Biochemist: The target is a DUF3152 domain-containing protein from Streptomyces.

Target sequence: MAGGPTDFRVRLATPATVDKFCAEGGLDTGGKVNCSVNHNVMINLRRWVQAPEFYPKDVVGYRSLIINHEVGHFLGHGHVTCPGEGQPAPAMMQQIKGLLGCVPNVRPYDNDGRLLTGPSVP

Starting binder: MKELRRRLKEELERYLKRSGSRAKIIVELKPGYVLISFNFEGMSDKETWEEMMKMSEIMRRVVEEELKKQ

Structure prediction before any mutation:
Amino acid sequence: MAGGPTDFRVRLATPATVDKFCAEGGLDTGGKVNCSVNHNVMINLRRWVQAPEFYPKDVVGYRSLIINHEVGHFLGHGHVTCPGEGQPAPAMMQQIKGLLGCVPNVRPYDNDGRLLTGPSVP
Amino acid sequence: MKELRRRLKEELERYLKRSGSRAKIIVELKPGYVLISFNFEGMSDKETWEEMMKMSEIMRRVVEEELKKQ
């Protein structure tokens, strides 16, 4: 039943709207792309099409990572870190903070249906 | 935002019908944003995550195309 309290919500918003909502939640937006509160993901439409400087210029992957990461939180997954040099970065890794030797990746599962994960972090 | 909401609704509903997904959506126009609500009742975590990945790509494409019209 869409529209209920257990829905996952994405708000595709103007930059001014994102700044207003995130500031009301006590977050320092400081030019940040997104914020998330209680299954609500606020996406800055203008910045959603931009990639962080360290991520490959193929912005398609980065855009999917933002939403996929928040879906992971919605499903109850916590943050993880890079499982090893050269391995795909898990969707629940905070890749914006750096890849720590992992390769860029937005997919939560590998081709065999196994969840791509790593050591838990706070 | 009006055309963005219309295209998002159309493209996502077309995907859901074609794929046979159990996911349900509502797409609403609000002041300053488009709200998309997703319900995944009865779906596994894997189904949920994979469906959201596919719908996220559709959403990104629609947004990019609509922003180019501005």

All structures and binding effects here are computed, not measured.

Would p.Tyr33Glu in the binder be predicted to mature affinity?

Structural biologist: No, predicted affinity stays flat. On the binder's second strand, glutamate keeps tyrosine's packing against target Arg11 and Ala13 and adds a salt bridge to Arg11, for no net benefit. The parent sequence stands.

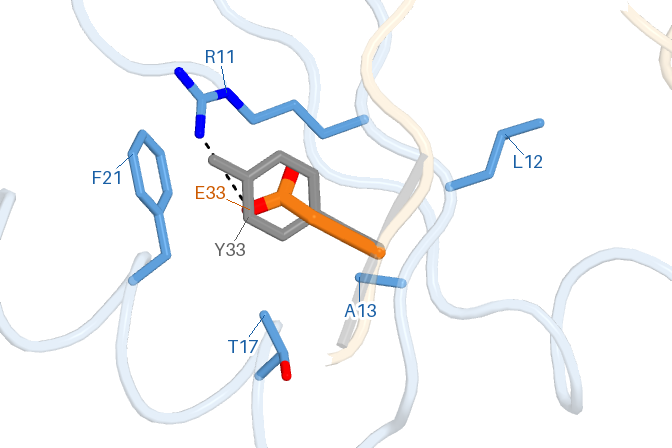
p.Tyr33Glu near target Arg11 and Ala13, with the old side chain gray, the new one orange and target residues blue. Here and below, any dashes link polar atoms that lie close in one sampled model; the text follows the consensus of the predictions, so the two can differ.

Biochemist: Characterise the predicted outcome of p.Arg60Phe.

Structural biologist: Improved binding in the model. Arginine, on the binder's second helix, sits near the like charge of target Arg63. Phenylalanine keeps the packing on target Trp48 and Arg63 and trades Val60 for Ile67. Removing repulsion while adding hydrophobic surface probably helps. This mutant becomes the parent sequence.

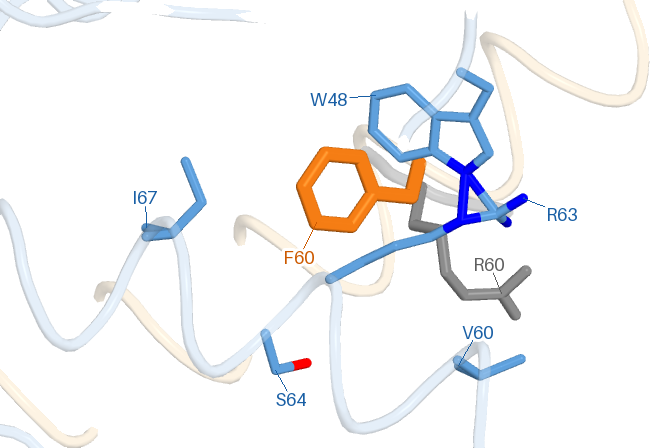
p.Arg60Phe with target Trp48, Val60, Arg63 and Ile67.

Biochemist: Is p.Leu35Pro bad news for binding?

Structural biologist: No, it's predicted to be good news. Leucine, in the second strand, rests on target Arg9, whereas proline only grazes target Val10 and Arg11. However, binder Leu8 and Ile36 now reach target Leu12, so proline may help by reshaping the strand. It joins Phe60 in the parent sequence.

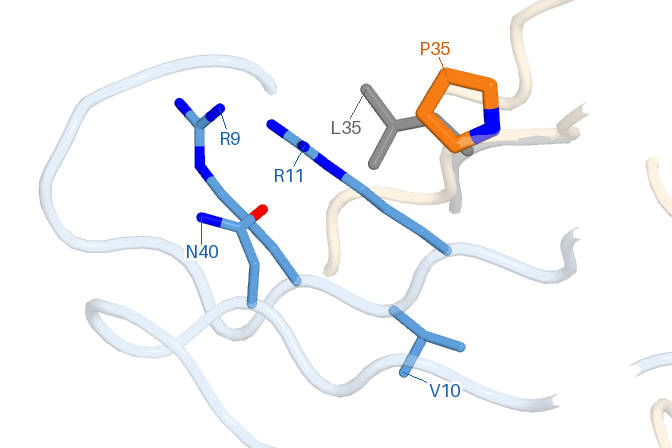
p.Leu35Pro with target Arg9, Val10 and Arg11.

Biochemist: Is the p.Tyr33Trp mutant worse at binding than the parent sequence?

Structural biologist: Yes, it is predicted to be worse. In the current parent, tyrosine touches target Arg11, Ala13, Thr17 and Phe21. Tryptophan loses Phe21, suggesting that the larger ring fits less well. Tyrosine stays.

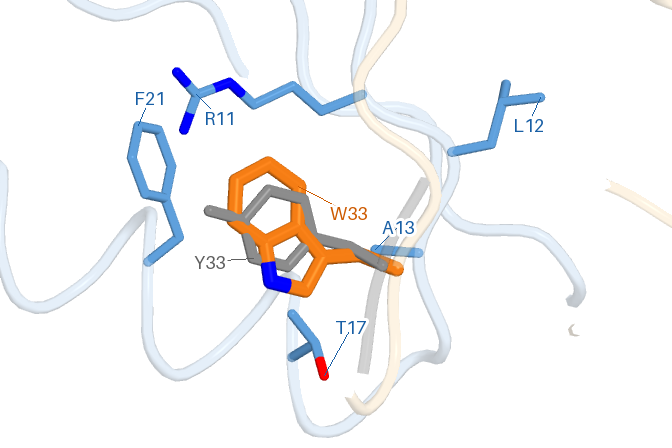
p.Tyr33Trp with target Arg11, Ala13, Thr17 and Phe21.

Biochemist: Briefly: p.Lys46Met and binding?

Structural biologist: No predicted effect. On the second helix, methionine keeps lysine's packing against target Tyr109 and Gly113 but loses a backbone hydrogen bond to Tyr109, which seems dispensable. Lysine stays.

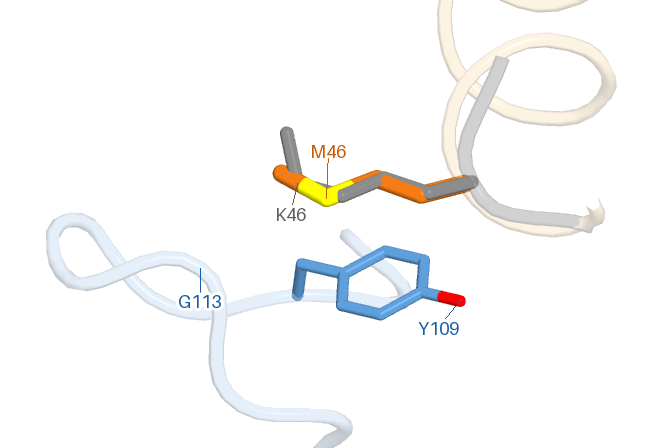
p.Lys46Met with target Tyr109 and Gly113.

Biochemist: Would p.Gly32Ile count as affinity-maturing?

Structural biologist: No, it sharply erodes predicted affinity. This loop glycine makes a backbone hydrogen bond with target Thr14. Isoleucine loses it and leans on target Thr17, which binder Tyr33 no longer touches. The loop probably needs glycine's conformational freedom, and the mutation is dropped.

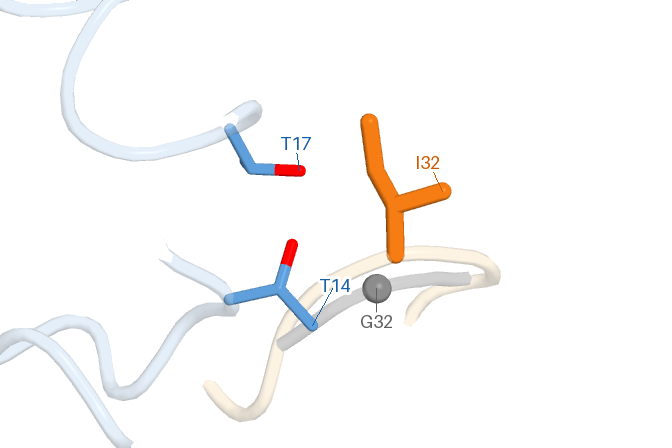
p.Gly32Ile with target Thr14 and Thr17.

Biochemist: How would you characterise p.Ile36Arg?

Structural biologist: Severely impaired binding, by prediction. Isoleucine, in the second strand, pairs its backbone with target Val10 and packs against target Leu12. With arginine, the model cannot place the binder reliably, so there are no new contacts to interpret. A charge is plausibly unwelcome in this hydrophobic spot. Isoleucine stays.

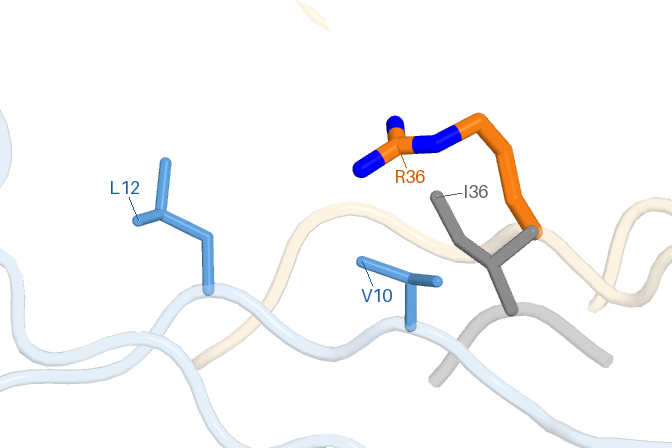
p.Ile36Arg with target Val10 and Leu12.

Biochemist: Does p.Ser56Met spell bad news?

Structural biologist: Neither good nor bad, the prediction says. On the second helix, methionine keeps serine's contact with target Ile67 and adds Ser64. Meanwhile binder Met59 leaves target Val10 and Leu12, and binder Leu8 also leaves Leu12, perhaps cancelling the gain. Serine stays.

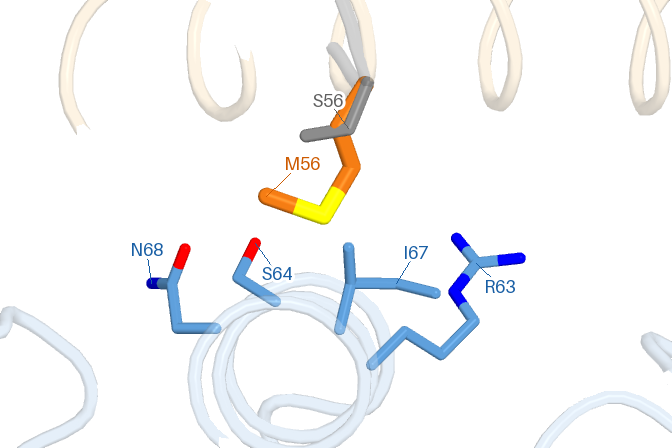
p.Ser56Met with target Ser64 and Ile67.

Biochemist: Does p.Trp49Tyr bind worse than the parent sequence?

Structural biologist: No, it is predicted to be about equivalent. Tryptophan, on the second helix, nestles among target Asn68, Val71, Gly72, Leu75, Pro108 and Tyr109, as does tyrosine. The smaller ring gives up target His77, Leu115 and a hydrogen bond to the Asn68 backbone, but binder Met53 gains target Ser64 and Ile67. Either aromatic apparently serves, and tryptophan stays.

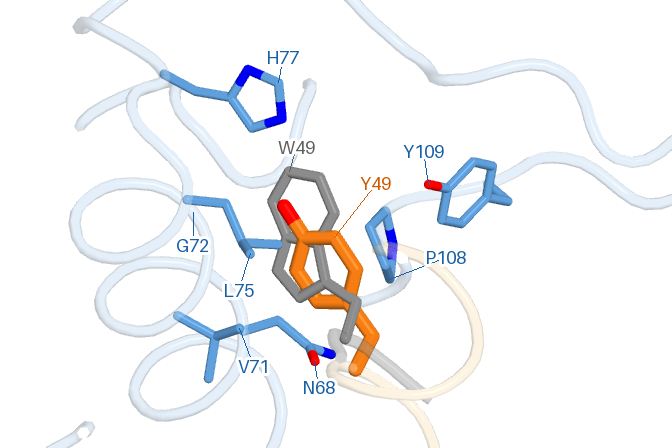
p.Trp49Tyr with target Asn68, Val71, Leu75, His77 and Tyr109.

Biochemist: In short, p.Thr48Phe?

Structural biologist: It impairs predicted binding. Threonine, on the second helix, touches only target Leu75, while phenylalanine also reaches Phe8, Val71 and Phe74. Yet binder Ser37 loses target Asp7, and binder Asp45 loses its hydrogen bond to target His77. The ring may nudge its neighbours out of place. Threonine stays.

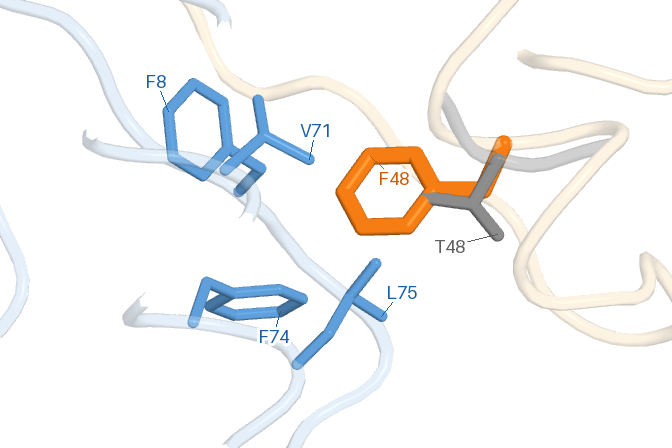
p.Thr48Phe with target Phe8, Val71, Phe74 and Leu75.

Biochemist: Does p.Phe38Tyr mature affinity?

Structural biologist: No, computed affinity holds level. In the second strand, both residues pair their backbone with target Phe8 and pack against Phe8 and Val10. The added hydroxyl finds no target partner, and phenylalanine stays.

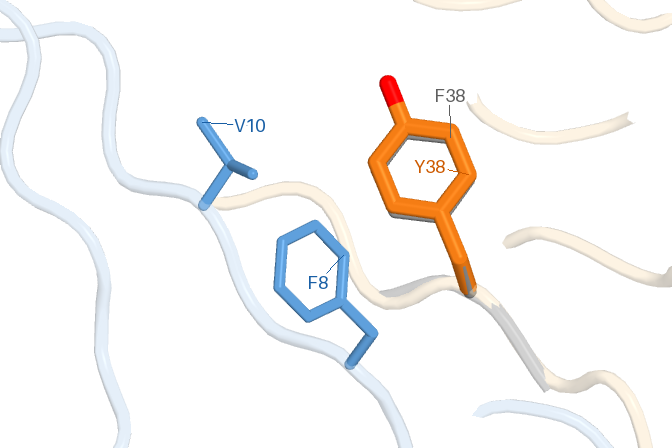
p.Phe38Tyr with target Phe8 and Val10.

Biochemist: Characterise the outcome of p.Ile36Trp.

Structural biologist: Greatly impaired binding in the model. The backbone bond to target Val10 survives, but this residue and binder Leu8 both lose target Leu12, and binder Gly32 loses its bond to target Thr14. Being hydrophobic seems insufficient here, with tryptophan probably too bulky. Isoleucine stays.

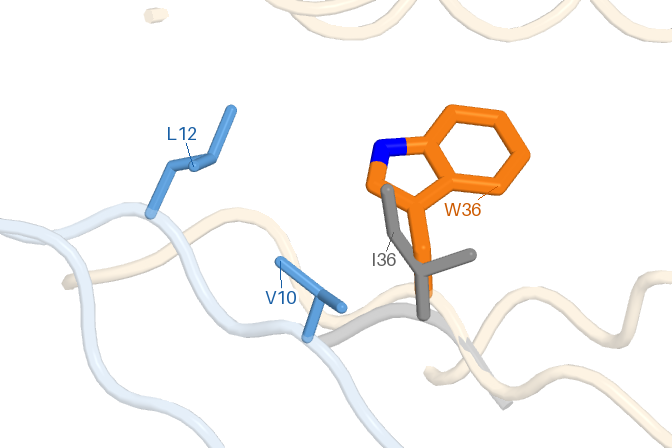
p.Ile36Trp with target Val10 and Leu12.

Biochemist: Is p.Met52Lys bad news?

Structural biologist: Yes, very bad news for predicted binding. Methionine, on the second helix, lies against target Phe8, Ile67 and Val71. Lysine touches the same residues, but presumably pays heavily for putting a charge among nonpolar side chains. Methionine stays.

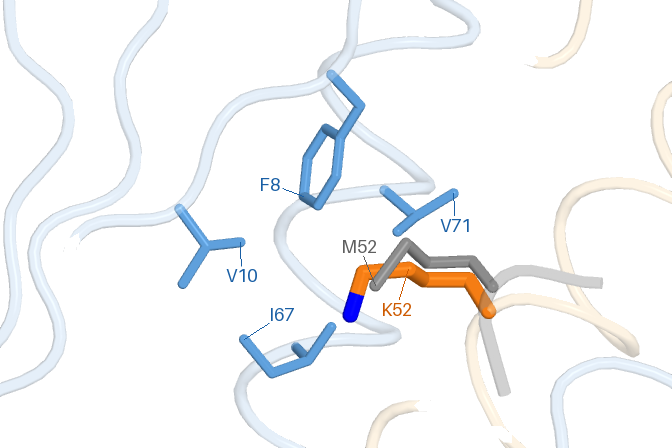
p.Met52Lys with target Phe8, Ile67 and Val71.

Biochemist: Is p.Glu41Arg a poorer binder than the parent sequence?

Structural biologist: No, the two are modelled as equivalent. This loop glutamate just brushes target Met1, and arginine has no lasting contact with the target, which probably explains why reversing the charge matters so little. Glutamate stays.

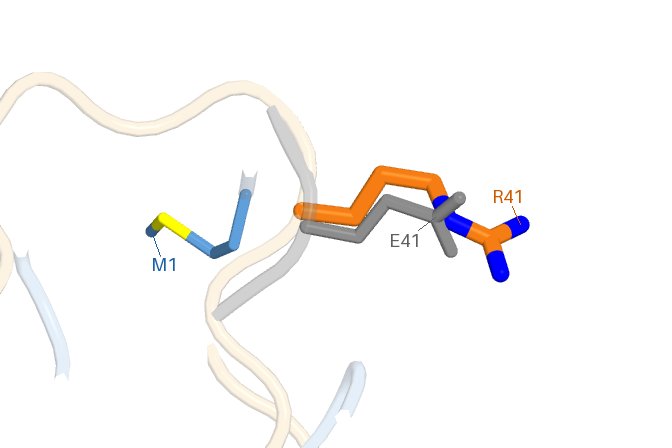
p.Glu41Arg with target Met1.

Biochemist: Briefly: p.Leu4Trp and binding?

Structural biologist: It's predicted to impair it. On the first helix, both side chains touch target Leu45. With tryptophan, though, binder Met1 loses Leu45 and binder Met59 loses target Val10, possibly through crowding. Leucine stays.

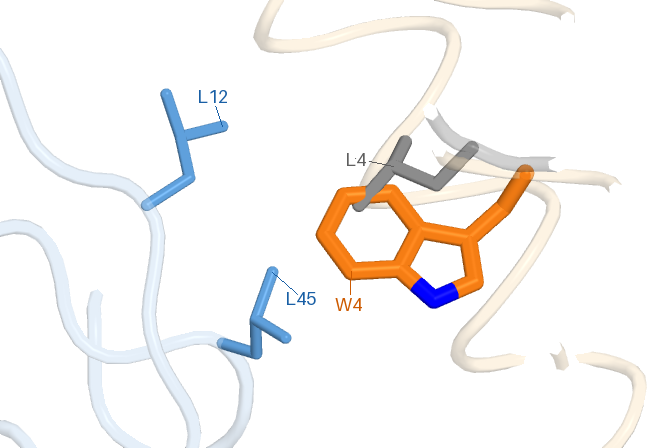
p.Leu4Trp with target Leu12 and Leu45.

Biochemist: Would p.Lys46Glu be considered affinity-maturing?

Structural biologist: No, expected affinity stays flat. Glutamate still packs on target Tyr109, though the hydrogen bond and the contact with target Gly113 go. Together with the methionine mutant, this suggests that charge matters little here. Lysine stays.

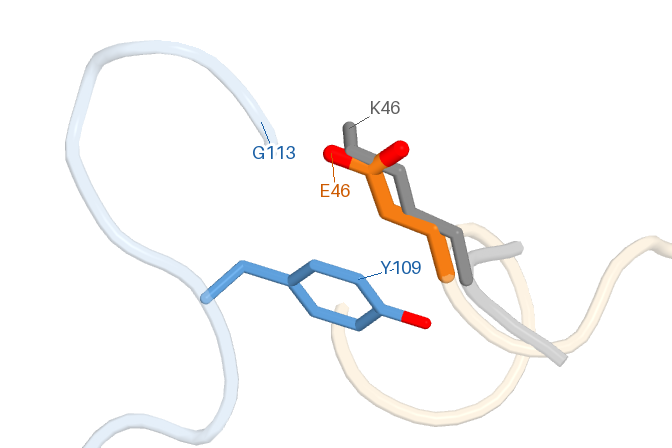
p.Lys46Glu with target Tyr109 and Gly113.

Biochemist: What is the binding outcome of p.Ile36Gln?

Structural biologist: Strongly impaired, according to the prediction. As with tryptophan, backbone pairing with target Val10 persists, while packing on target Leu12 and binder Gly32's bond to target Thr14 disappear. Charged, bulky and polar replacements all fare badly, pointing to a need for a compact hydrophobic side chain. Isoleucine stays.

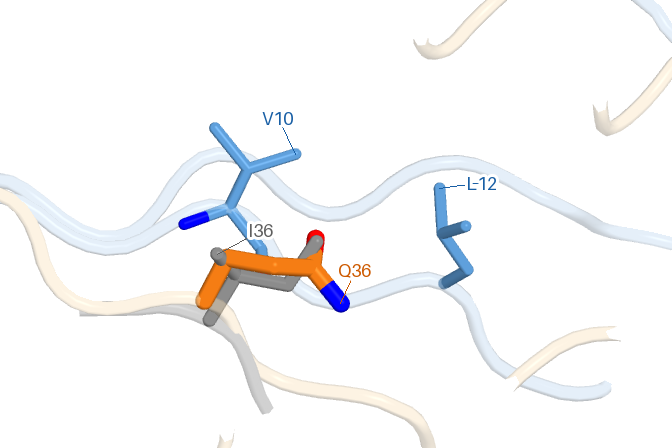
p.Ile36Gln with target Val10 and Leu12.

Biochemist: Is p.Phe60Arg bad news for the binder?

Structural biologist: Yes, the model says it is. Restoring arginine keeps the contacts with target Trp48 and Arg63, but loses Ile67 and puts positive charge beside Arg63 again. Phenylalanine's advantage therefore holds with binder Pro35 present, and it stays.

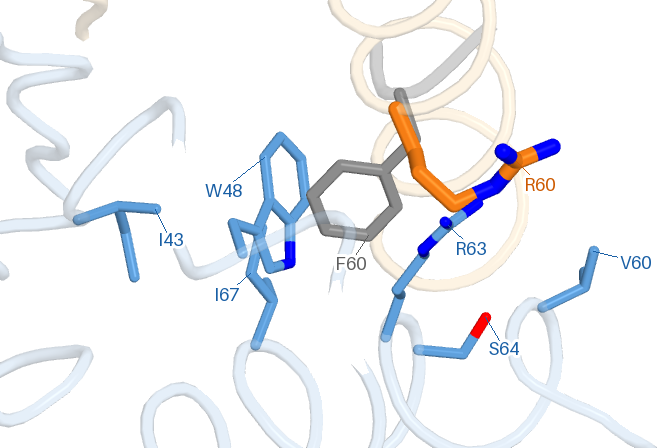
p.Phe60Arg with target Trp48, Arg63 and Ile67.

Biochemist: Is p.Phe38Thr worse at binding than the parent sequence?

Structural biologist: Yes, it is predicted to be far worse. Threonine keeps the backbone pairing and adds a hydrogen bond to the backbone of target Phe8, but loses the packing on target Phe8 and Val10. Since tyrosine is tolerated, the ring is probably what counts. Phenylalanine stays.

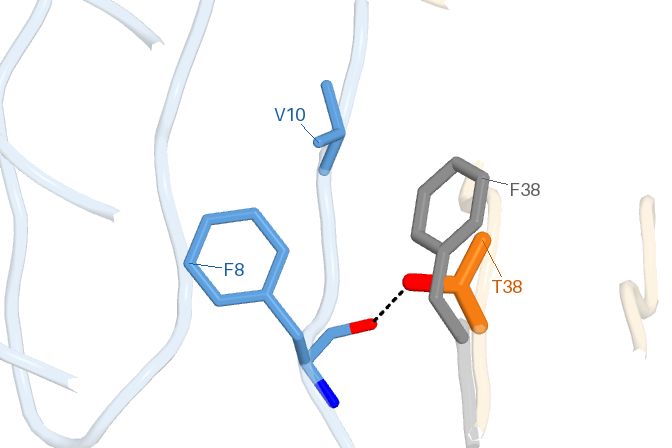
p.Phe38Thr with target Phe8 and Val10.

Biochemist: Which design is best overall?

Structural biologist: The one carrying p.Leu35Pro+p.Arg60Phe. It is predicted to bind far better than the starting design, and its interface is modelled with confidence.

Final binder: MKELRRRLKEELERYLKRSGSRAKIIVELKPGYVPISFNFEGMSDKETWEEMMKMSEIMFRVVEEELKKQ

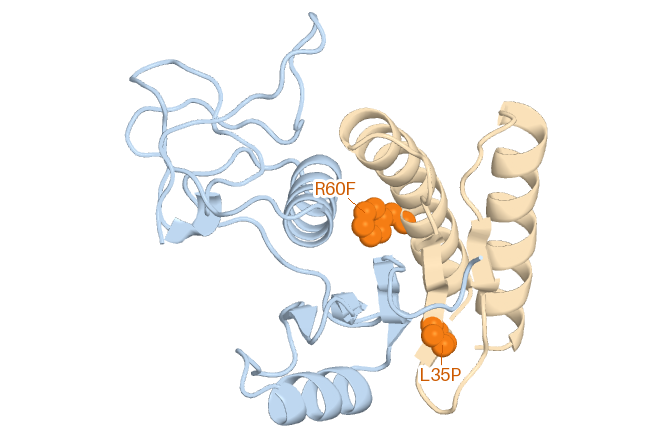
The final complex, with the target pale blue, the binder pale orange and the side chains from p.Leu35Pro+p.Arg60Phe as orange spheres.

Biochemist: So what does this target want from a binder?

Structural biologist: The predictions favor a strand and its adjoining loop that pair through binder Gly32, Val34, Ile36 and Phe38 with the backbone of target Thr14, Leu12, Val10 and Phe8. In this part of the binder they favor glycine at 32, proline over leucine at 35, compact hydrophobic isoleucine at 36, and phenylalanine or tyrosine at 38.

On the binder's second helix, they favor tryptophan or tyrosine at 49 against target Val71, Leu75 and Tyr109, nonpolar methionine at 52 against target Phe8, Ile67 and Val71, and phenylalanine at 60 beside target Trp48 and Arg63. Binder positions 41, 46 and 56 tolerate the replacements tried.

They disfavor positive charge at binder positions 36, 52 and 60, polar replacements for Ile36 or Phe38, tryptophan at 4, 33 or 36, and phenylalanine at 48. Extra contacts alone bring no assured gain in predicted binding, particularly when neighbouring residues lose theirs.